The target was bacterial peptide deformylase.

Target sequence: MILEVRKWPDPVLLKSAEPVTEFDSRLKHFVEDMFETMYAEKGVGLAAPQVGESKRIFVVNCSFEEDGVDGEIALINPEIVATDEEYMAEEGCLSFPGVRAKVKRYHRATIKFQDVKGKWHEIEGEELLAQAFQHELDHLNGKVFIDFLDEAQLASIRKELEALKREFKRRQPSALAR

Starting minibinder sequence: SEEDKELVKQMFELRRIIREDYKKGIITREEMMKLYSPFIGYPDAKEMIKEVKEILEKLRARN

Computed backbone of the complex, before any changes:
């Protein structure tokens, strides 16, 4: 099922997500929906808060192989445990259509996580995968990539951010319609 | 949809081409990561693919 991608400043994007404690068929089906949504949005990663679920789950596929089938990773209760080699990465986000900015990232990131059966794994990601790990984990901590920008960078995207705020307000049902 | 599957396939192929050019020394790691930037959070896959291909061709042509 294709899930609705929430756009900033939706409050669900701004809170810390809760750990997953039940590794059942509902979790597996949700993860399948997340991958389907990620591909429909043409993304390389998607975090559960971005689809309105405040849970510590994200999915990625940063494979360079044809079709990308073996590149799917679902990361439950993830934690980055090591990073190496800092750089300034240019990023956008599915929750910030039309906005791009440079943020500090690491070229390598080692991440510990559970799969959908609750089994723990640890892998080192490099380059695009490392960037995706860091970007998606920030969503689980209630952080979005604009939280890391200085005043000059924020000023340069102010019109885009104001447009997102107007669109979010426009989509809000009135208090009387509730 | 079949259109969405084709676009996703093109995105995977483009990622592979970028990595191969980096391995061959045609582009630097910084340039590779710049080319990967649109893959994170770009809302229009057709426009993303076009932009990345244009940048890559300019980098390949520079001698």
């Amino acid at each position: 099922m294709i899930l609705e991608v929430r756009k900033w400043p939706d409050p669900v994007l701004l809170k810390s997500a809760e750990p997953v404690t039940e590794f059942d068929s509902r979790l597996k089906h949700f993860v399948e929906d997340m991958f389907e949504t990620m591909y429909a949005e043409k993304g390389v990663g998607l975090a559960a808060p971005q689809v309105g679920e405040s849970k510590r789950i994200f999915v990625v596929n940063c494979s360079f192989e044809e079709d990308g089938v073996d590149g799917e990773i679902a990361l439950i209760n993830p934690e980055i445990v090591a990073t190496d080699e800092e750089y300034m990465a240019e990023e956008g986000c599915l929750s910030f259509p039309g906005v791009r900015a440079k943020v500090k990232r690491y070229h390598r990131a080692t991440i510990k996580f559970q799969d959908v059966k609750g089994k723990w794994h640890e892998i080192e990601g490099e380059e695009l995968l490392a960037q995706a790990f860091q970007h998606e984990l920030d969503h689980l901590n209630g952080k979005v990539f604009i939280d890391f920008l200085d005043e000059a960078q924020l000023a340069s995207i102010r019109k885009e951010l104001e447009a997102l705020k107007r669109e979010f307000k426009r989509r809000q049902p009135s208090a009387l319609a509730r | 949809s079949e259109e969405d599957k084709e676009l996703v396939k093109q995105m995977f192929e483009l990622r592979r081409i970028i990595r191969e050019d980096y391995k061959k020394g045609i582009i630097t790691r910084e340039e590779m990561m710049k080319l990967y930037s649109p893959f994170i959070g770009y809302p229009d896959a057709k426009e993303m693919i076009k932009e990345v291909k244009e940048i890559l061709e300019k980098l390949r042509a520079r001698n």

All structures and outcomes were predicted by a model, and nothing was measured in a laboratory.

The first candidate changed Ile40 to Met in the binder's second helix, and it was more likely to bind, by the model. Like isoleucine, methionine lay against the target's Leu128, Gln131 and His135 and shared a backbone hydrogen bond with its Gly92. The methionine backbone also gained a hydrogen bond to target Arg100. A flexible, unbranched side chain may have settled more easily into this site. This candidate became the parent, the design on which further substitutions were made.

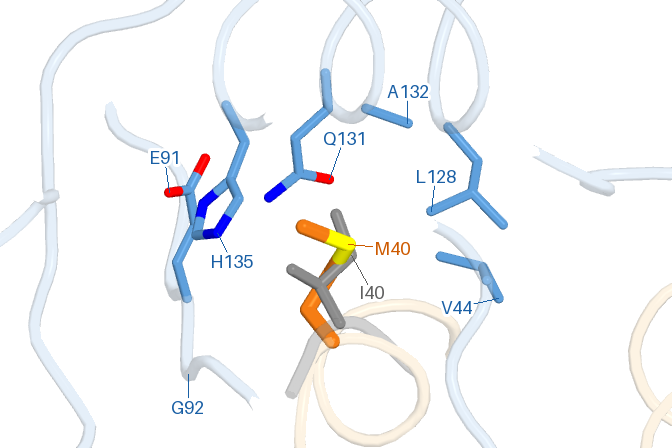
Ile40 to Met, with the old side chain in gray, the new in orange, and target residues including Gly92, Leu128, Gln131 and His135 in blue. Throughout, dashed lines are the polar contacts of just the one model drawn; the text follows the consensus of the predictions, so the two can differ.

Pro38 to Asp, in the same helix, was predicted to be strongly deleterious. Proline had only grazed target Arg100, and the variant could not be placed reliably on the target. So slight a contact did not explain the loss, though proline's rigid ring may have helped shape this stretch of backbone.

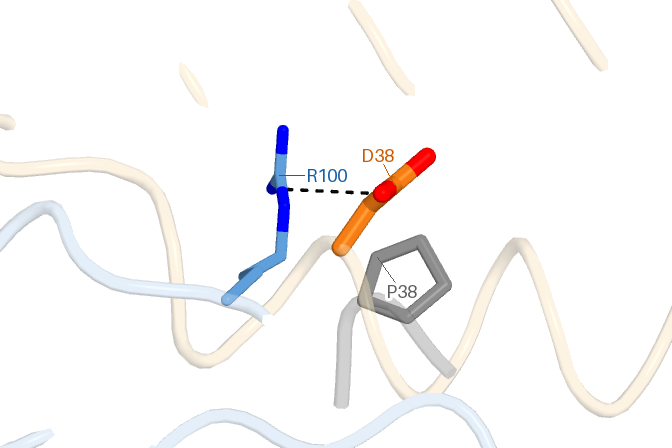
Pro38 to Asp, shown with target Arg100.

Changing Asn63 to Gln at the binder's C-terminus was neutral in the prediction. Neither amide made a lasting contact with the target, and the parent was kept.

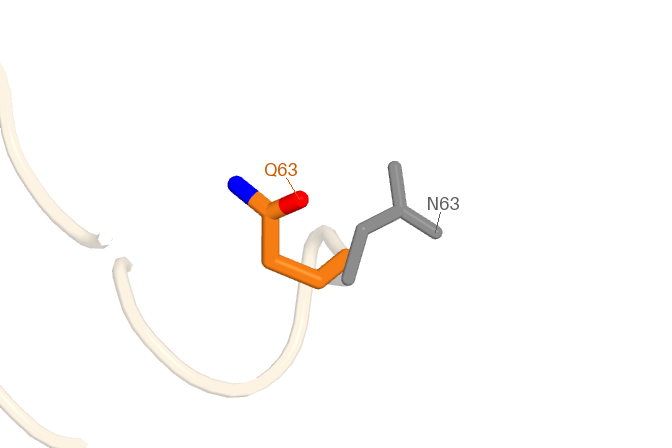
Asn63 to Gln, with no target residue near enough to draw.

With Met32 to Val in the second helix, the model found binding far less likely. Methionine had rested against target Glu127, while the valine variant had no dependable bound arrangement. Valine is shorter and, being branched near the backbone, less suited to helices, so lost reach or a weakened helix could have been responsible.

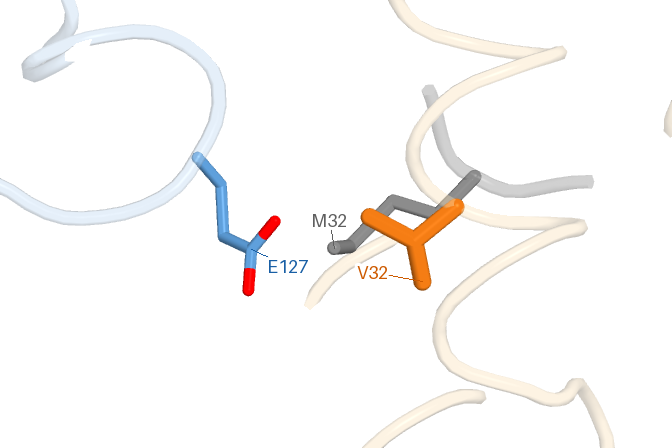
Met32 to Val, shown with target Glu127.

In the first helix, Leu7 to Asn was predicted to be deleterious. Leucine had leaned on target Lys42, whereas asparagine found no stable partner. Binder Asp4 also stopped packing against that lysine, and binder Val8 and Phe12 left target Tyr39, although binder Met40 gained a backbone hydrogen bond to target Cys93. Lysine has a long hydrocarbon stem, which probably suited a nonpolar neighbor better than a small amide.

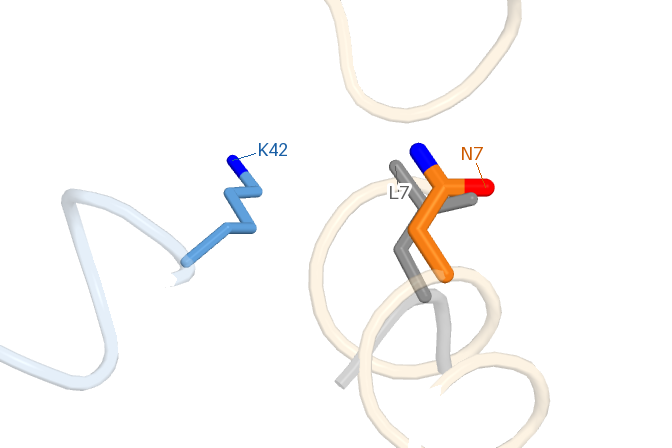
Leu7 to Asn, shown with target Lys42.

Glu13 to Asp, also in the first helix, left the modelled likelihood of binding about the same. Glutamate had made no consistent contact. Aspartate sat near target Asp67, but the like charges carried no evident cost. The substitution was not retained.

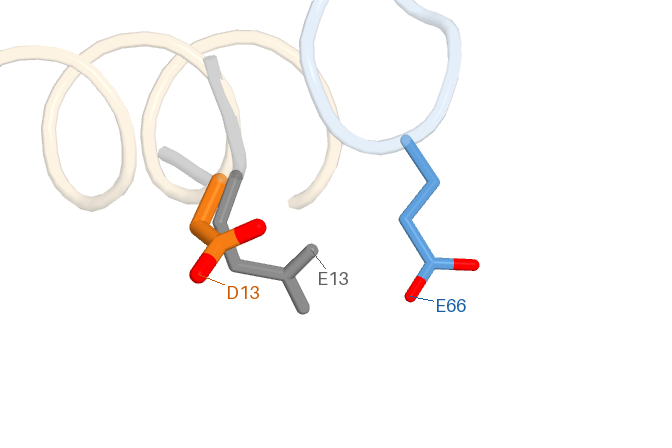
Glu13 to Asp, shown with target Glu66.

The next candidate combined Phe12 to Tyr in the first helix with Ala45 to Pro in the third, and was less likely to bind, by the model. Phenylalanine had touched the target's Tyr39, Asn61, Ser63 and Gly68; tyrosine kept Ser63 but otherwise shifted to Glu65 and Glu66. Proline preserved alanine's contact with target Lys42, yet binder Asp4 and Leu7 lost theirs, including the aspartate's salt bridge. That disruption may have mattered, but neither substitution could be blamed alone.

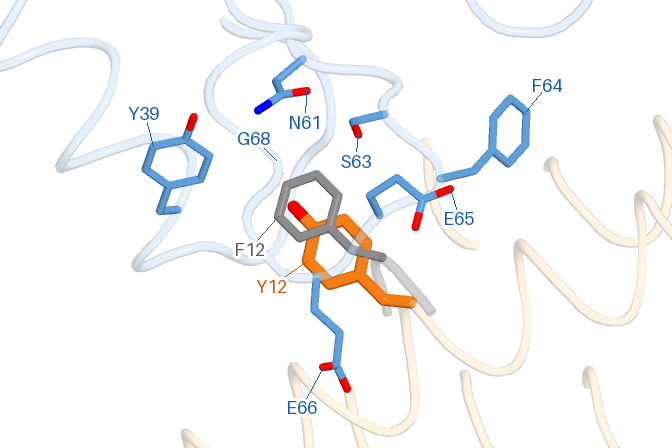
Phe12 to Tyr, with target residues including Tyr39, Asn61, Ser63, Glu65 and Glu66.

Pairing Phe12 to Tyr with Arg15 to Ile, one helical turn away, was predicted to be strongly beneficial. Here tyrosine stayed against the target's Tyr39 and Asn61, reached its Phe64, and formed a hydrogen bond to the Asn61 backbone. Binder Arg15 had previously bonded to that backbone, whereas isoleucine only brushed target Val44 and Cys62. Elsewhere, binder Arg19 and Tyr36 released target Phe64, and binder Met40 exchanged its hydrogen bond to target Arg100 for one to the backbone of target Cys93.

Removing the long arginine may have made room for tyrosine's hydroxyl to take over its role, which would fit the different behavior of tyrosine in the previous candidate. Neither substitution was tested alone, however, and both passed into the new parent.

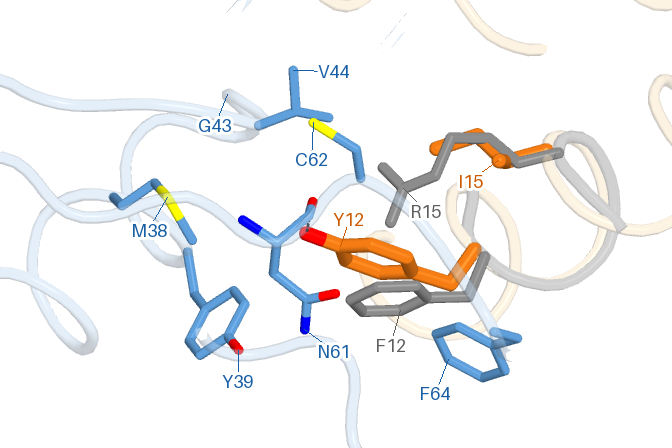
Phe12 to Tyr and Arg15 to Ile, with target residues including Tyr39, Val44, Asn61, Cys62 and Phe64.

Tyr42 to Phe, in the loop after the second helix, made no appreciable predicted difference. A glancing contact with target Arg100 gave way to equally faint ones with target Glu41, Lys42 and Leu94. The hydroxyl apparently contributed little, and the parent kept its tyrosine.

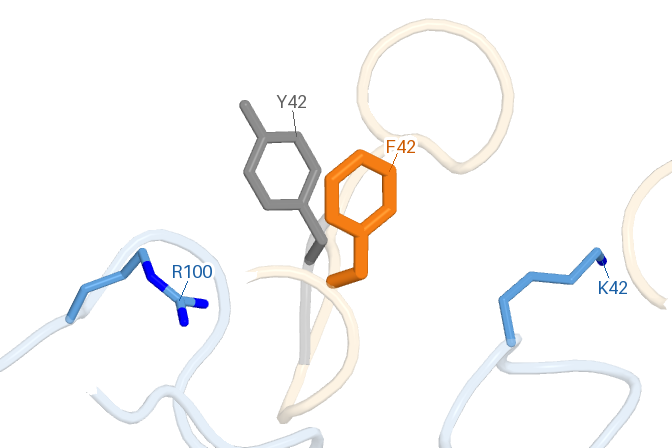
Tyr42 to Phe, shown with target Lys42 and Arg100.

By the model, a candidate carrying Tyr12 to Trp and, in the second helix, Met33 to Ile was much less likely to bind. Tryptophan still met the target's Tyr39 and Asn61, but traded Phe64 for Ser63 and lost the hydrogen bond to the backbone. Isoleucine kept target Tyr87 while exchanging Glu127 for His107, and binder Arg29 also stopped packing against target Glu127. The bulkier ring, the branched side chain or both may have fitted poorly.

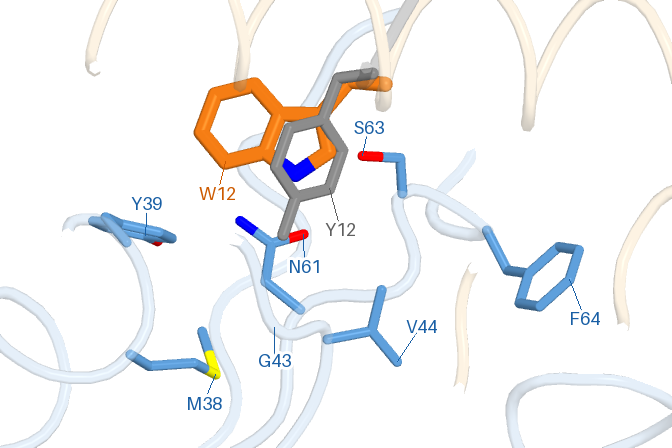
Tyr12 to Trp, with target residues including Tyr39, Asn61, Ser63 and Phe64.

At the same positions, Tyr12 to Leu with Met33 to Ala was predicted to be deleterious. Leucine touched the target's Asn61 and Phe64 but lacked the Tyr39 contact and the hydrogen bond, while alanine reached only target Tyr87. Both double substitutions thus removed tyrosine's hydrogen bond and methionine's contact with target Glu127, which suggested that at least one of these interactions was useful.

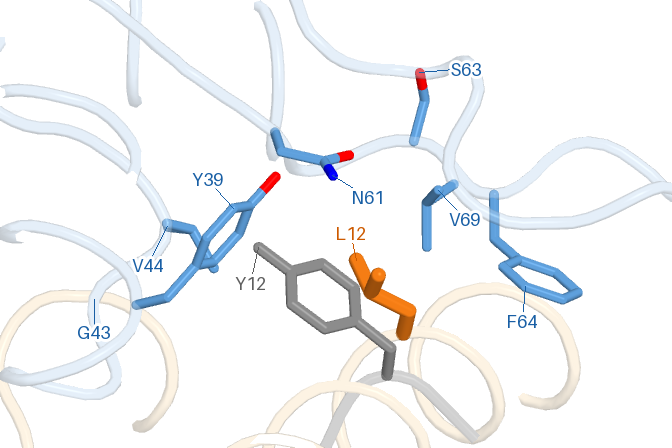
Tyr12 to Leu, with target residues including Tyr39, Asn61 and Phe64.

Phe39 to His, near the end of the second helix, sharply lowered the modelled likelihood of binding. The phenylalanine backbone had been hydrogen-bonded to that of target Val44, and with histidine no convincing complex emerged. A smaller, more polar ring may have failed to hold this segment in position.

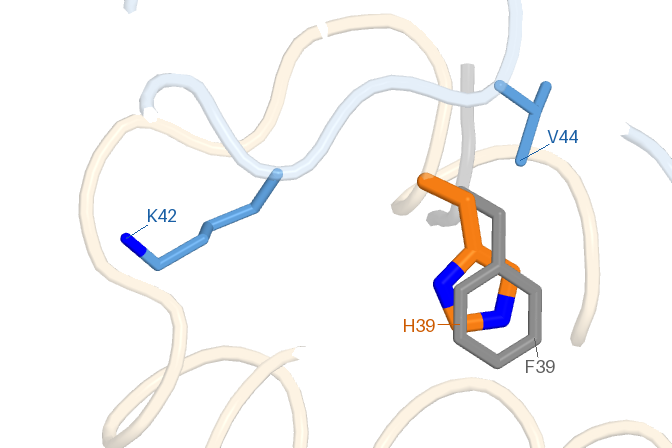
Phe39 to His, shown with target Lys42 and Val44.

For Phe39 to Gln, the predicted effect was deleterious. Glutamine merely skimmed the target's Lys42, Gly43 and Val44, and the backbone hydrogen bond disappeared. Since histidine and glutamine offer the same backbone groups as phenylalanine, the two results suggested that the hydrophobic side chain supported the bond indirectly.

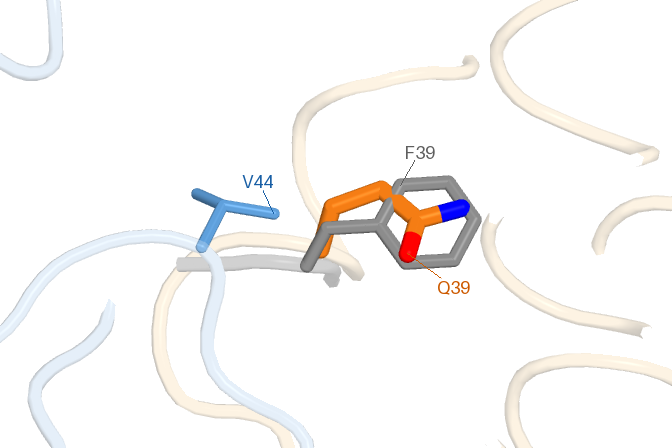
Phe39 to Gln, shown with target Val44.

Ser37 to Glu, in the second helix, gave a candidate that the model judged less likely to bind. Serine had sat against target Glu90 and bonded to target Arg100 through both backbone and side chain. Glutamate kept only the backbone bond and brought a negative charge beside that of target Glu90. Repulsion and the missing hydroxyl were both plausible causes, and binder Met40 also lost its bond to target Cys93.

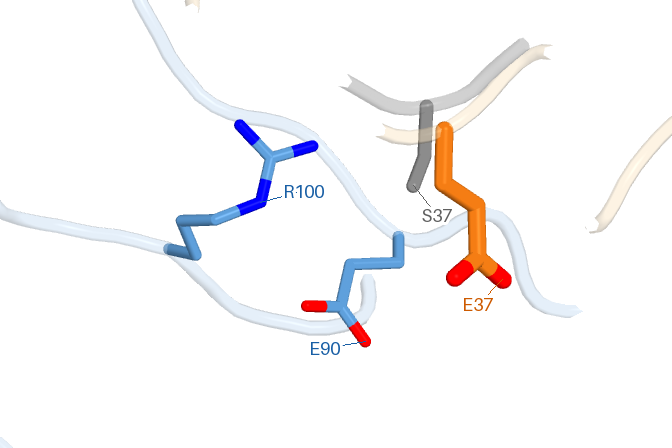
Ser37 to Glu, shown with target Glu90 and Arg100.

Leu7 to Phe in the first helix and Met48 to Lys in the third were together predicted to be deleterious. Phenylalanine maintained contact with target Lys42, but the new lysine lost methionine's light touch on it, and binder Val8 and Ala45 also parted from it. The backbone bond to target Cys93 moved from binder Met40 to Gly41. New loop contacts with target Pro97 and Arg100 apparently did not compensate, and the effects of the two substitutions could not be separated.

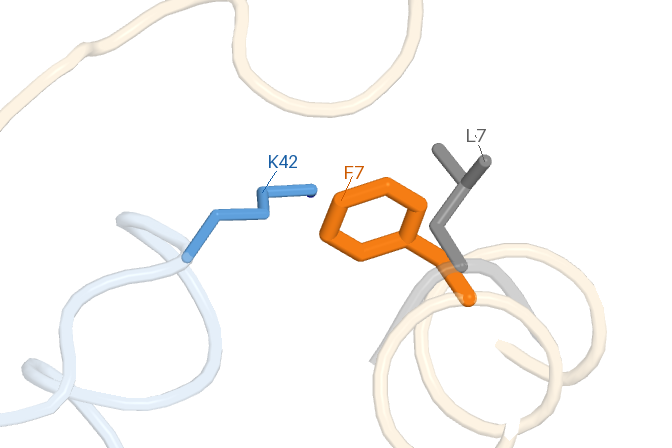
Leu7 to Phe, shown with target Lys42.

The best design was therefore the parent carrying Phe12 to Tyr, Arg15 to Ile and Ile40 to Met. By the model, it was far more likely to bind than the starting design, and its interface was predicted with confidence.

Final sequence: SEEDKELVKQMYELIRIIREDYKKGIITREEMMKLYSPFMGYPDAKEMIKEVKEILEKLRARN

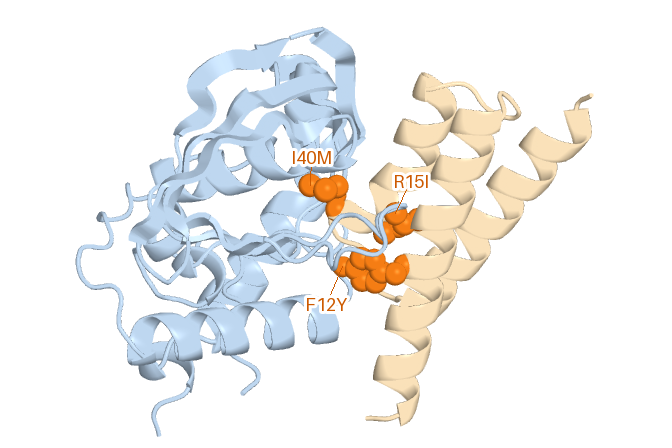
The whole final complex, with the target in pale blue, the binder in pale orange, and side chains that differ from the start as orange spheres.

Around target Lys42, the predictions favored a salt bridge from binder Asp4 and nonpolar contacts from binder Leu7, Val8, Met11 and Ala45. Near target Tyr39, Asn61 and Phe64, they favored a hydrogen-bonding aromatic ring, binder Tyr12, accompanied by Ile15.

Along the second helix, the preferred design paired binder Arg29 with target Glu85 and Glu127, laid binder Tyr36 against target Leu128, and used long, flexible methionines at positions 32, 33 and 40. A small hydroxyl side chain at position 37 suited target Glu90 and Arg100, and a hydrophobic ring was preferred at 39. The backbone of binder residues 39 to 41 bonded to target Val44, Cys93 and Arg100.

The binder tolerated conservative substitutions at positions 13, 42 and 63. The predictions disfavored acidic residues at 37 and 38, valine at 32, the polar replacements tried at 7 and 39, and replacing Tyr12 and Met33 together.